# Antibody replacements against a Fusobacterium head decoration protein

The target is a head decoration protein from Fusobacterium, possibly a single domain: MNLVKNVATYDTKVLKISGPLGKNFTLKSGEKTIQAGQLLSYDKETGKLVKYAKDTKLAFTIALEDADATSGDVPVLVAVPGTVFNSAEVKGADLESDFNVVKELWENGIILEEVK

The starting antibody Fv, numbered sequentially along its heavy (H:) and light (L:) chains, is: VH: EVQLQESGPSLVKPSQTLSLTCSVTGDSVSDHGWSWIRKFPGNKLEYMGYIVIIGGTVYHPSLKSRISITRDTSKNQHYLQLSSVTTEDTATYYCANRSSEYWGEGTLVTVSA VL: DIVLTQSPATLSVTPGDSVSLSCRASQSVSLLFHWYQQKSHESPRLLIKYASESVSGIPSRFSGSGSGTDFTLSINSVETEDFGMYFCQQLLRQPPTFGGGTKLEIK

All structures and binding outcomes here are computed predictions, not experimental measurements.

## Round 1: H:H32N

For H:H32N, the predicted call is no real difference. Neither histidine nor asparagine at this CDR-H1 position keeps a steady contact with the target, and the starting design remains the running best.

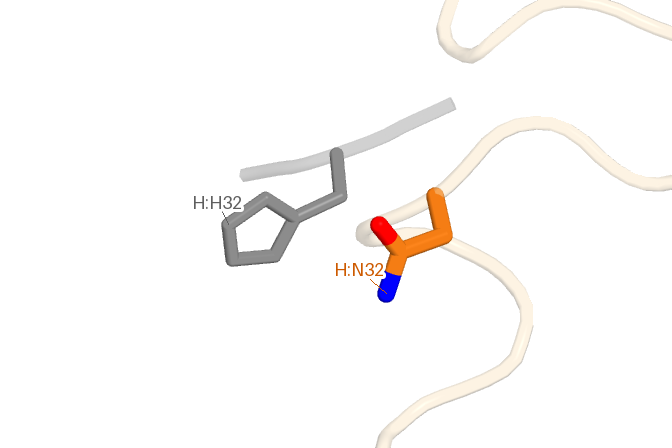
H:H32N, with the old side chain gray and the new one orange; target residues, blue in close-ups, are too distant to appear. Dashes in these pictures mark polar contacts in a single prediction; some don't hold up in repeat predictions, and the text doesn't count them.

## Round 2: H:D31E

According to the structural model, H:D31E leaves binding essentially unaffected. In CDR-H1, H:Asp31 only grazes the target's Lys44 (target residues carry no prefix), whereas the longer glutamate forms a salt bridge with it. Meanwhile L:Leu32 loses its packing against Phe99, which may offset the gain. The replacement is not kept.

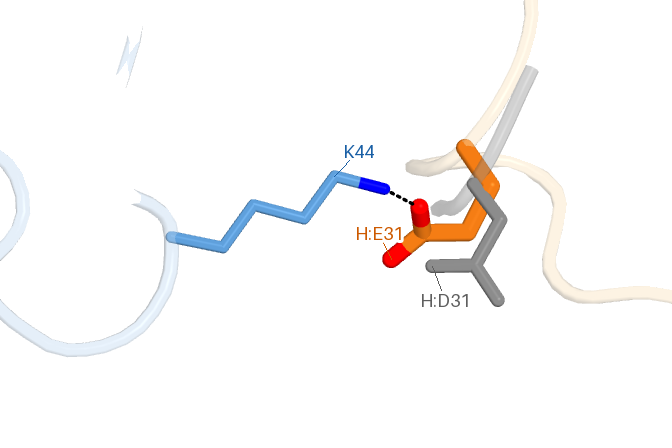
H:D31E beside target Lys44.

## Round 3: H:V52I + L:Y50V

Were the binder to take on H:V52I + L:Y50V, the expected result would be a loss of binding. H:Val52 in CDR-H2 rests against Pro81 and Asn108, and L:Tyr50 in CDR-L2 against Phe99 and Lys103. The variant cannot be placed reliably on the target, so crowding by isoleucine and loss of the aromatic ring are only possible explanations.

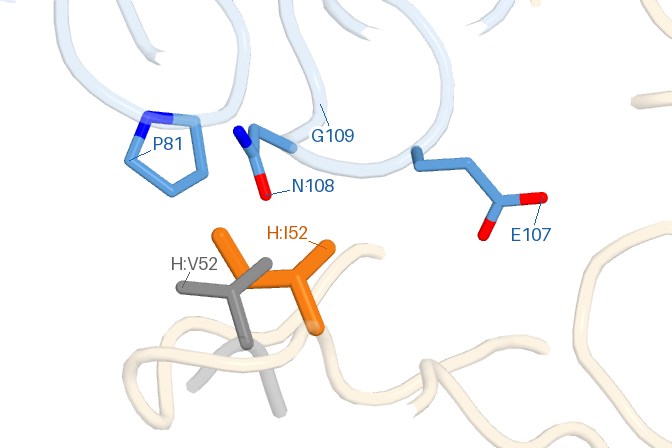
H:V52I with target Pro81, Glu107, Asn108 and Gly109.

## Round 4: H:V52N + L:R93Y

For H:V52N + L:R93Y, the computed call is worse. Asparagine puts a polar amide where H:Val52 meets Pro81, and tyrosine lacks the charge with which L:Arg93 in CDR-L3 pairs with Glu113. No dependable complex emerges, and either replacement could be responsible.

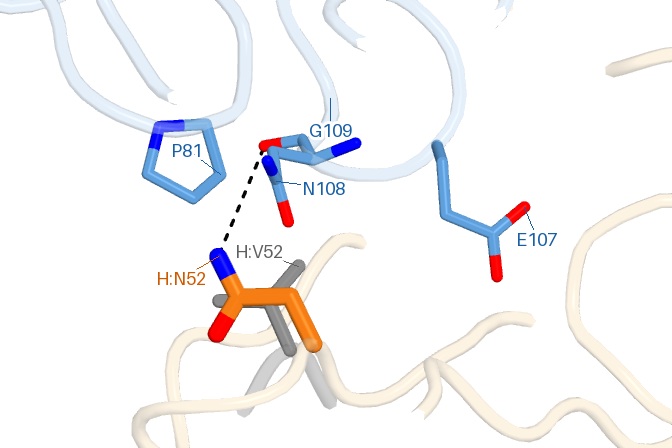
H:V52N near target Pro81 and Asn108.

## Round 5: L:L32F + L:L91F

The model indicates that L:L32F + L:L91F leaves binding about the same. In CDR-L1, L:Phe32 retains the leucine's contact with Phe99 and extends to Val102 and Trp106. In CDR-L3, L:Phe91 preserves both the packing and the backbone hydrogen bond to Trp106. The rings seem to fit without adding benefit, and neither is adopted.

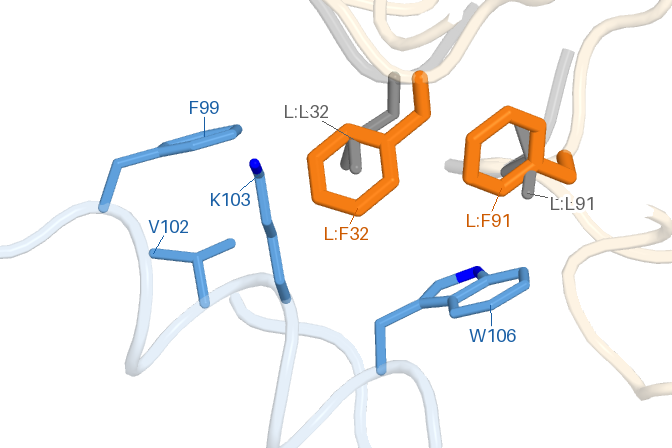
L:L32F + L:L91F with target Phe99, Val102, Lys103 and Trp106.

## Round 6: H:S99R + L:S54R

With H:S99R + L:S54R, the predicted result is a large improvement in binding. In CDR-H3, H:Ser99 scarcely reaches Trp106 and Glu107, but the long, positive arginine lies against Glu107 and forms a salt bridge with it. L:Arg54 in CDR-L2, like the serine before it, has no lasting target contact, and L:Leu32 loses its packing on Phe99.

The new charge pair is the likelier source of the gain, although neither replacement is tested alone. Both enter the running best.

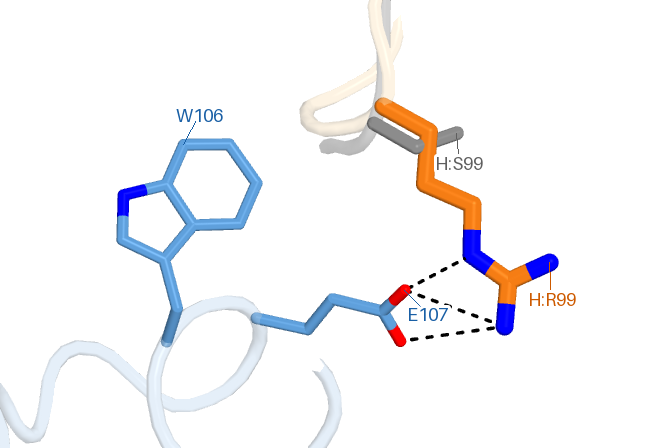
H:S99R beside target Trp106 and Glu107.

## Round 7: L:S30Q

For L:S30Q, the modelled call is worse. L:Ser30 in CDR-L1 makes no steady contact, while glutamine brushes Leu112, Glu113 and Glu114. A salt bridge between H:Asp31 and Lys44, present in the running best, disappears, and the marginal new contacts may not compensate.

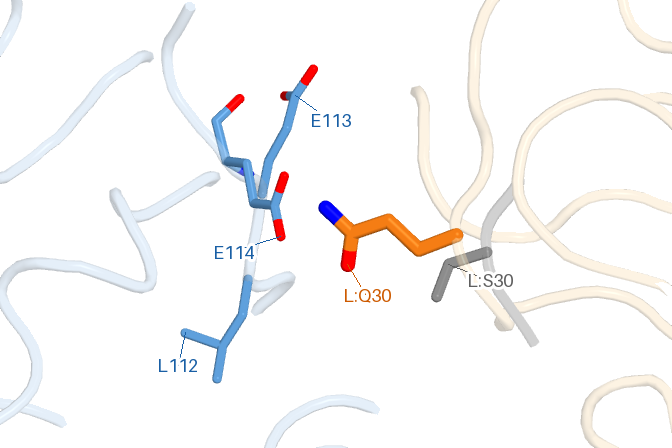
L:S30Q with target Leu112, Glu113 and Glu114.

## Round 8: H:G56V

According to the model, H:G56V decreases binding. H:Gly56 in CDR-H2 just skims Pro81, whereas valine packs against it, so the contacts do not explain the loss. The loop may need a backbone shape that glycine adopts more easily.

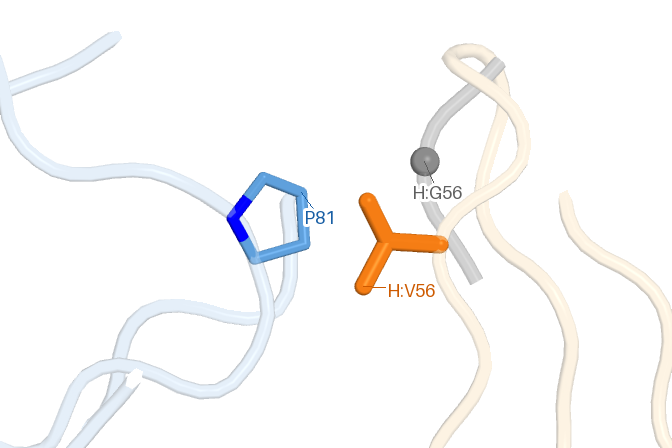
H:G56V beside target Pro81.

## Round 9: L:L32I + L:R93G

Were the binder to adopt L:L32I + L:R93G, a large loss of binding would be expected. L:Leu32 now touches Val102 only lightly, while L:Arg93 both packs and pairs with Glu113. Glycine removes that charged side chain and may loosen the loop, but the variant's placement is uncertain and the two effects cannot be separated.

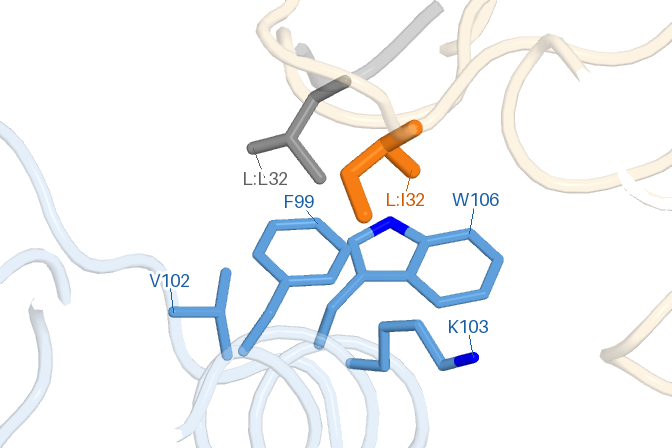
L:L32I with target Phe99, Val102, Lys103 and Trp106.

## Round 10: L:L31V + L:L32P

For L:L31V + L:L32P, the predicted call is far worse. In CDR-L1, L:Leu31 sits against Phe99 and L:Leu32 grazes Val102. No reliable bound arrangement is found afterwards. Valine may be too short to reach Phe99, and proline may distort the loop.

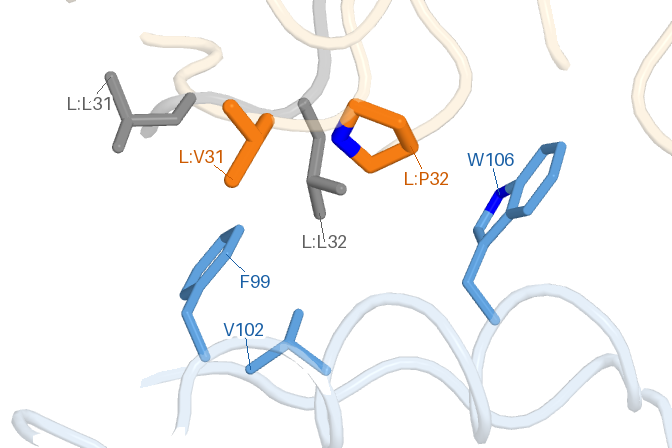
L:L31V + L:L32P near target Phe99, Val102 and Trp106.

## Round 11: H:R99Y + L:L92M

In the model, H:R99Y + L:L92M sharply decreases binding. Beforehand, H:Arg99 pairs with Glu107 and L:Leu92 in CDR-L3 leans on Ile111; the new contacts cannot be assigned with confidence. Neutral tyrosine cannot keep the salt bridge, which fits the reading of round 6, though methionine may also contribute.

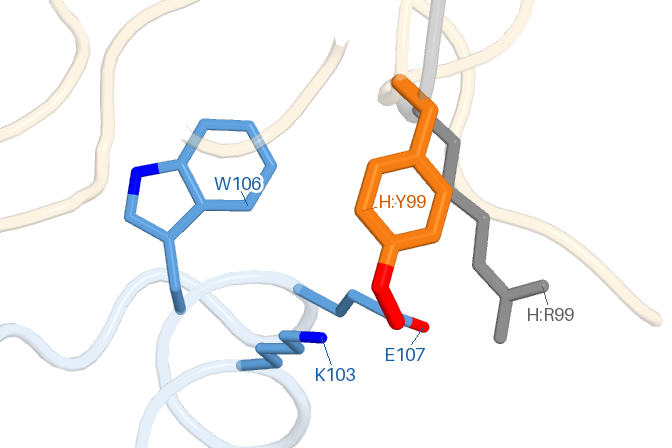
H:R99Y with target Lys103, Trp106 and Glu107.

## Round 12: H:R98K

Were the binder to carry H:R98K, the computed result would be a large loss of binding. H:Arg98 in CDR-H3 hydrogen-bonds to the backbone of Trp106 and packs against Trp106 and Glu107, and lysine does the same. Elsewhere, L:Tyr50 loses its contact with Phe99 while L:Gln94 gains one with Ile111.

These shifts do not clearly explain so large a drop. Positive charge alone appears insufficient, perhaps because arginine's flat guanidinium group offers a shape and hydrogen-bond geometry that lysine cannot match.

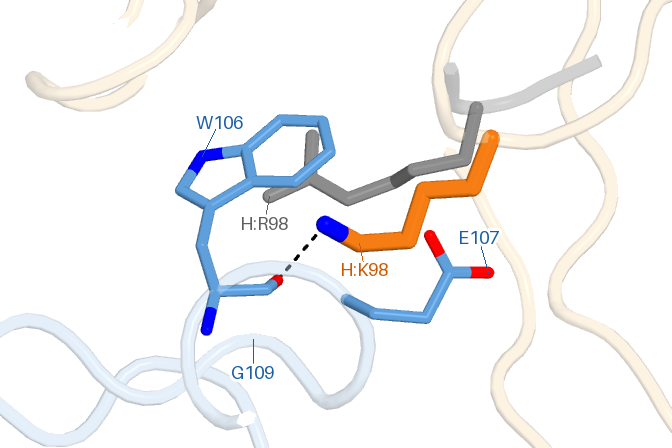
H:R98K with target Trp106, Glu107 and Gly109.

## Round 13: H:Y50Q + H:R98W

For H:Y50Q + H:R98W, the modelled call is far worse. Glutamine removes the CDR-H2 ring that covers Gly109, and bulky, neutral tryptophan replaces the arginine at Trp106 and Glu107. The resulting complex is too uncertain to interpret. Round 12 makes the lost arginine a plausible cause, without clearing H:Y50Q.

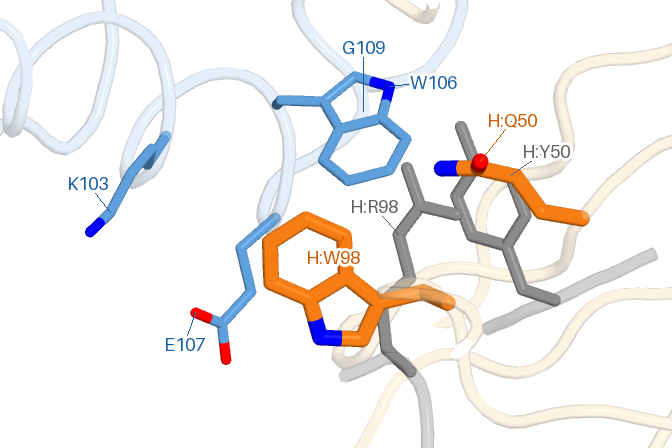
H:Y50Q + H:R98W near target Lys103, Trp106, Glu107 and Gly109.

## Round 14: H:R98K + L:R93Y

According to the prediction, H:R98K + L:R93Y greatly decreases binding. The arginines facing Trp106 and Glu113 are both removed, and no trustworthy placement remains. H:R98K is already very costly alone, so this says little about tyrosine's own effect.

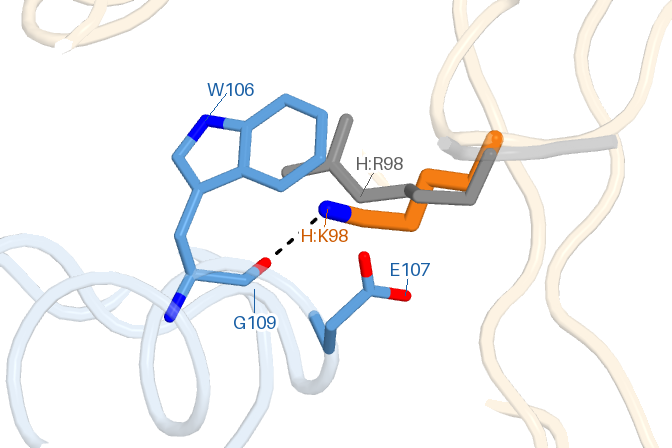
H:R98K beside target Trp106, Glu107 and Gly109.

## Round 15: L:L31F + L:L91R

With L:L31F + L:L91R, a large loss of binding is expected. The original leucines meet Phe99 and Trp106 respectively, while the variant's contacts are unresolved. Since L:Phe91 is tolerated in round 5, arginine's charge may matter more than its bulk, though L:Phe31 could also crowd Phe99.

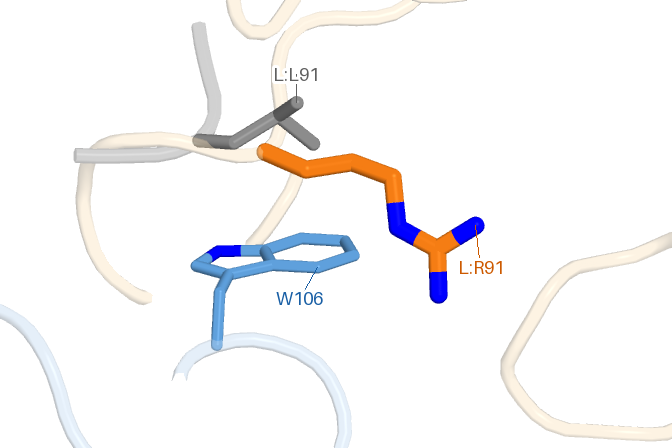
L:L91R beside target Trp106.

## Round 16: H:G56Y + L:Y50G

For H:G56Y + L:Y50G, the computed call is far worse. A large ring replaces the glycine near Pro81, and the ring lying against Phe99 and Lys103 disappears. The model settles on no convincing complex; loop strain, lost packing or both could be responsible.

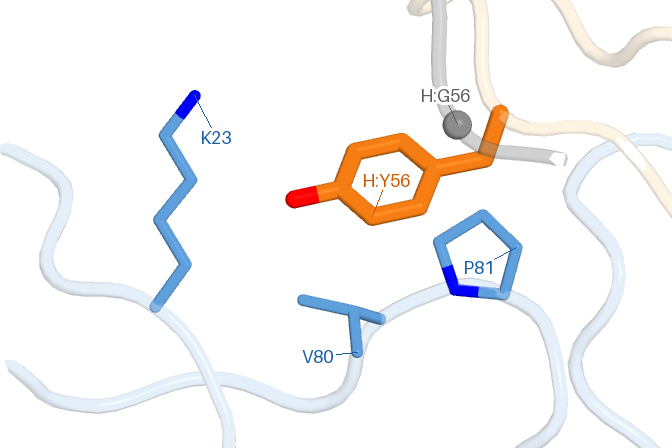
H:G56Y with target Lys23, Val80 and Pro81.

## Round 17: H:G56I + L:L91A

The model indicates that H:G56I + L:L91A decreases binding. H:Ile56 packs against Val80 and Pro81, where glycine only skims the latter, and L:Ala91 keeps the leucine's packing and backbone hydrogen bond to Trp106. In addition, H:Ile54 reaches Tyr42, L:Leu32 reaches Trp106, and H:Arg98 hydrogen-bonds to the backbone of Glu107. These gains leave the loss unexplained, although it echoes the cost of replacing H:Gly56 in round 8.

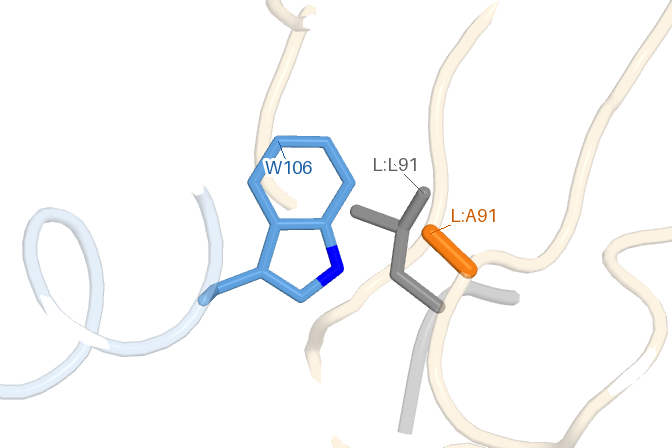
L:L91A beside target Trp106.

## Round 18: L:P96E

Were the binder to take on L:P96E, the predicted result would be an improvement in binding. L:Pro96 in CDR-L3 has no steady target contact, and glutamate only brushes Trp106, which hardly accounts for the gain. Releasing proline's backbone constraint or altering the local charge might help. The replacement joins the running best.

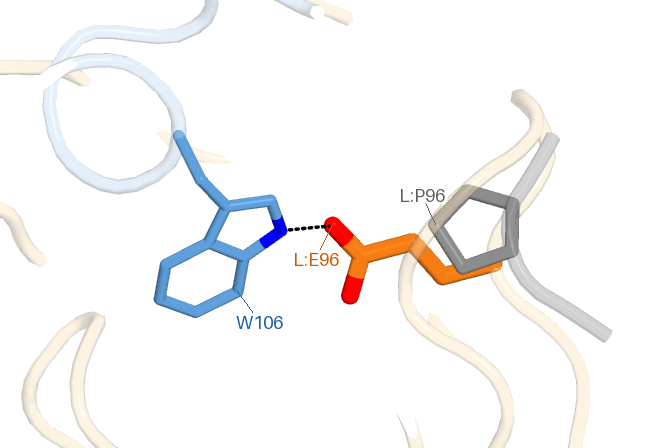
L:P96E beside target Trp106.

## The final design: H:S99R + L:S54R + L:P96E

The overall best, predicted to bind far better than the starting design, is: VH: EVQLQESGPSLVKPSQTLSLTCSVTGDSVSDHGWSWIRKFPGNKLEYMGYIVIIGGTVYHPSLKSRISITRDTSKNQHYLQLSSVTTEDTATYYCANRRSEYWGEGTLVTVSA VL: DIVLTQSPATLSVTPGDSVSLSCRASQSVSLLFHWYQQKSHESPRLLIKYASERVSGIPSRFSGSGSGTDFTLSINSVETEDFGMYFCQQLLRQPETFGGGTKLEIK

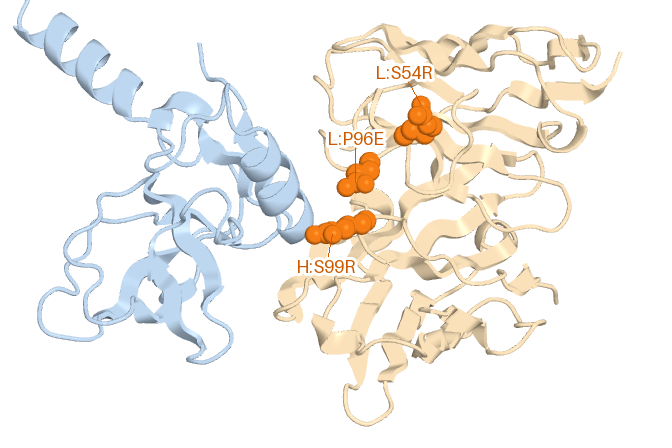
The final complex, with the target pale blue, the binder pale orange and the changed side chains as orange spheres.

## What this target wants from a binder

The predictions favor arginines facing the target's Trp106 and Glu107. H:Arg98 has the most direct support, since even lysine substitutes poorly, while H:Arg99 supplies a salt bridge. Further charge pairs join L:Glu53 to Lys103 and L:Arg93 to Glu113.

Around these, the favored side chains are hydrophobic or aromatic: L:Leu31 and L:Tyr50 at Phe99, L:Leu32 at Val102, L:Leu91 at Trp106, L:Leu92 at Ile111, H:Tyr50 at Gly109 and H:Val52 at Pro81. These are changed only in pairs, so their individual importance is inferred. H:Ile54 at Phe25 and Phe60, and H:Val58 at Pro81, extend the packing but are never varied.

The predictions also favor keeping H:Gly56 and choosing L:Glu96 over proline. They discourage L:S30Q, removing the interface arginines or tyrosines, and adding bulk merely to touch more of the target.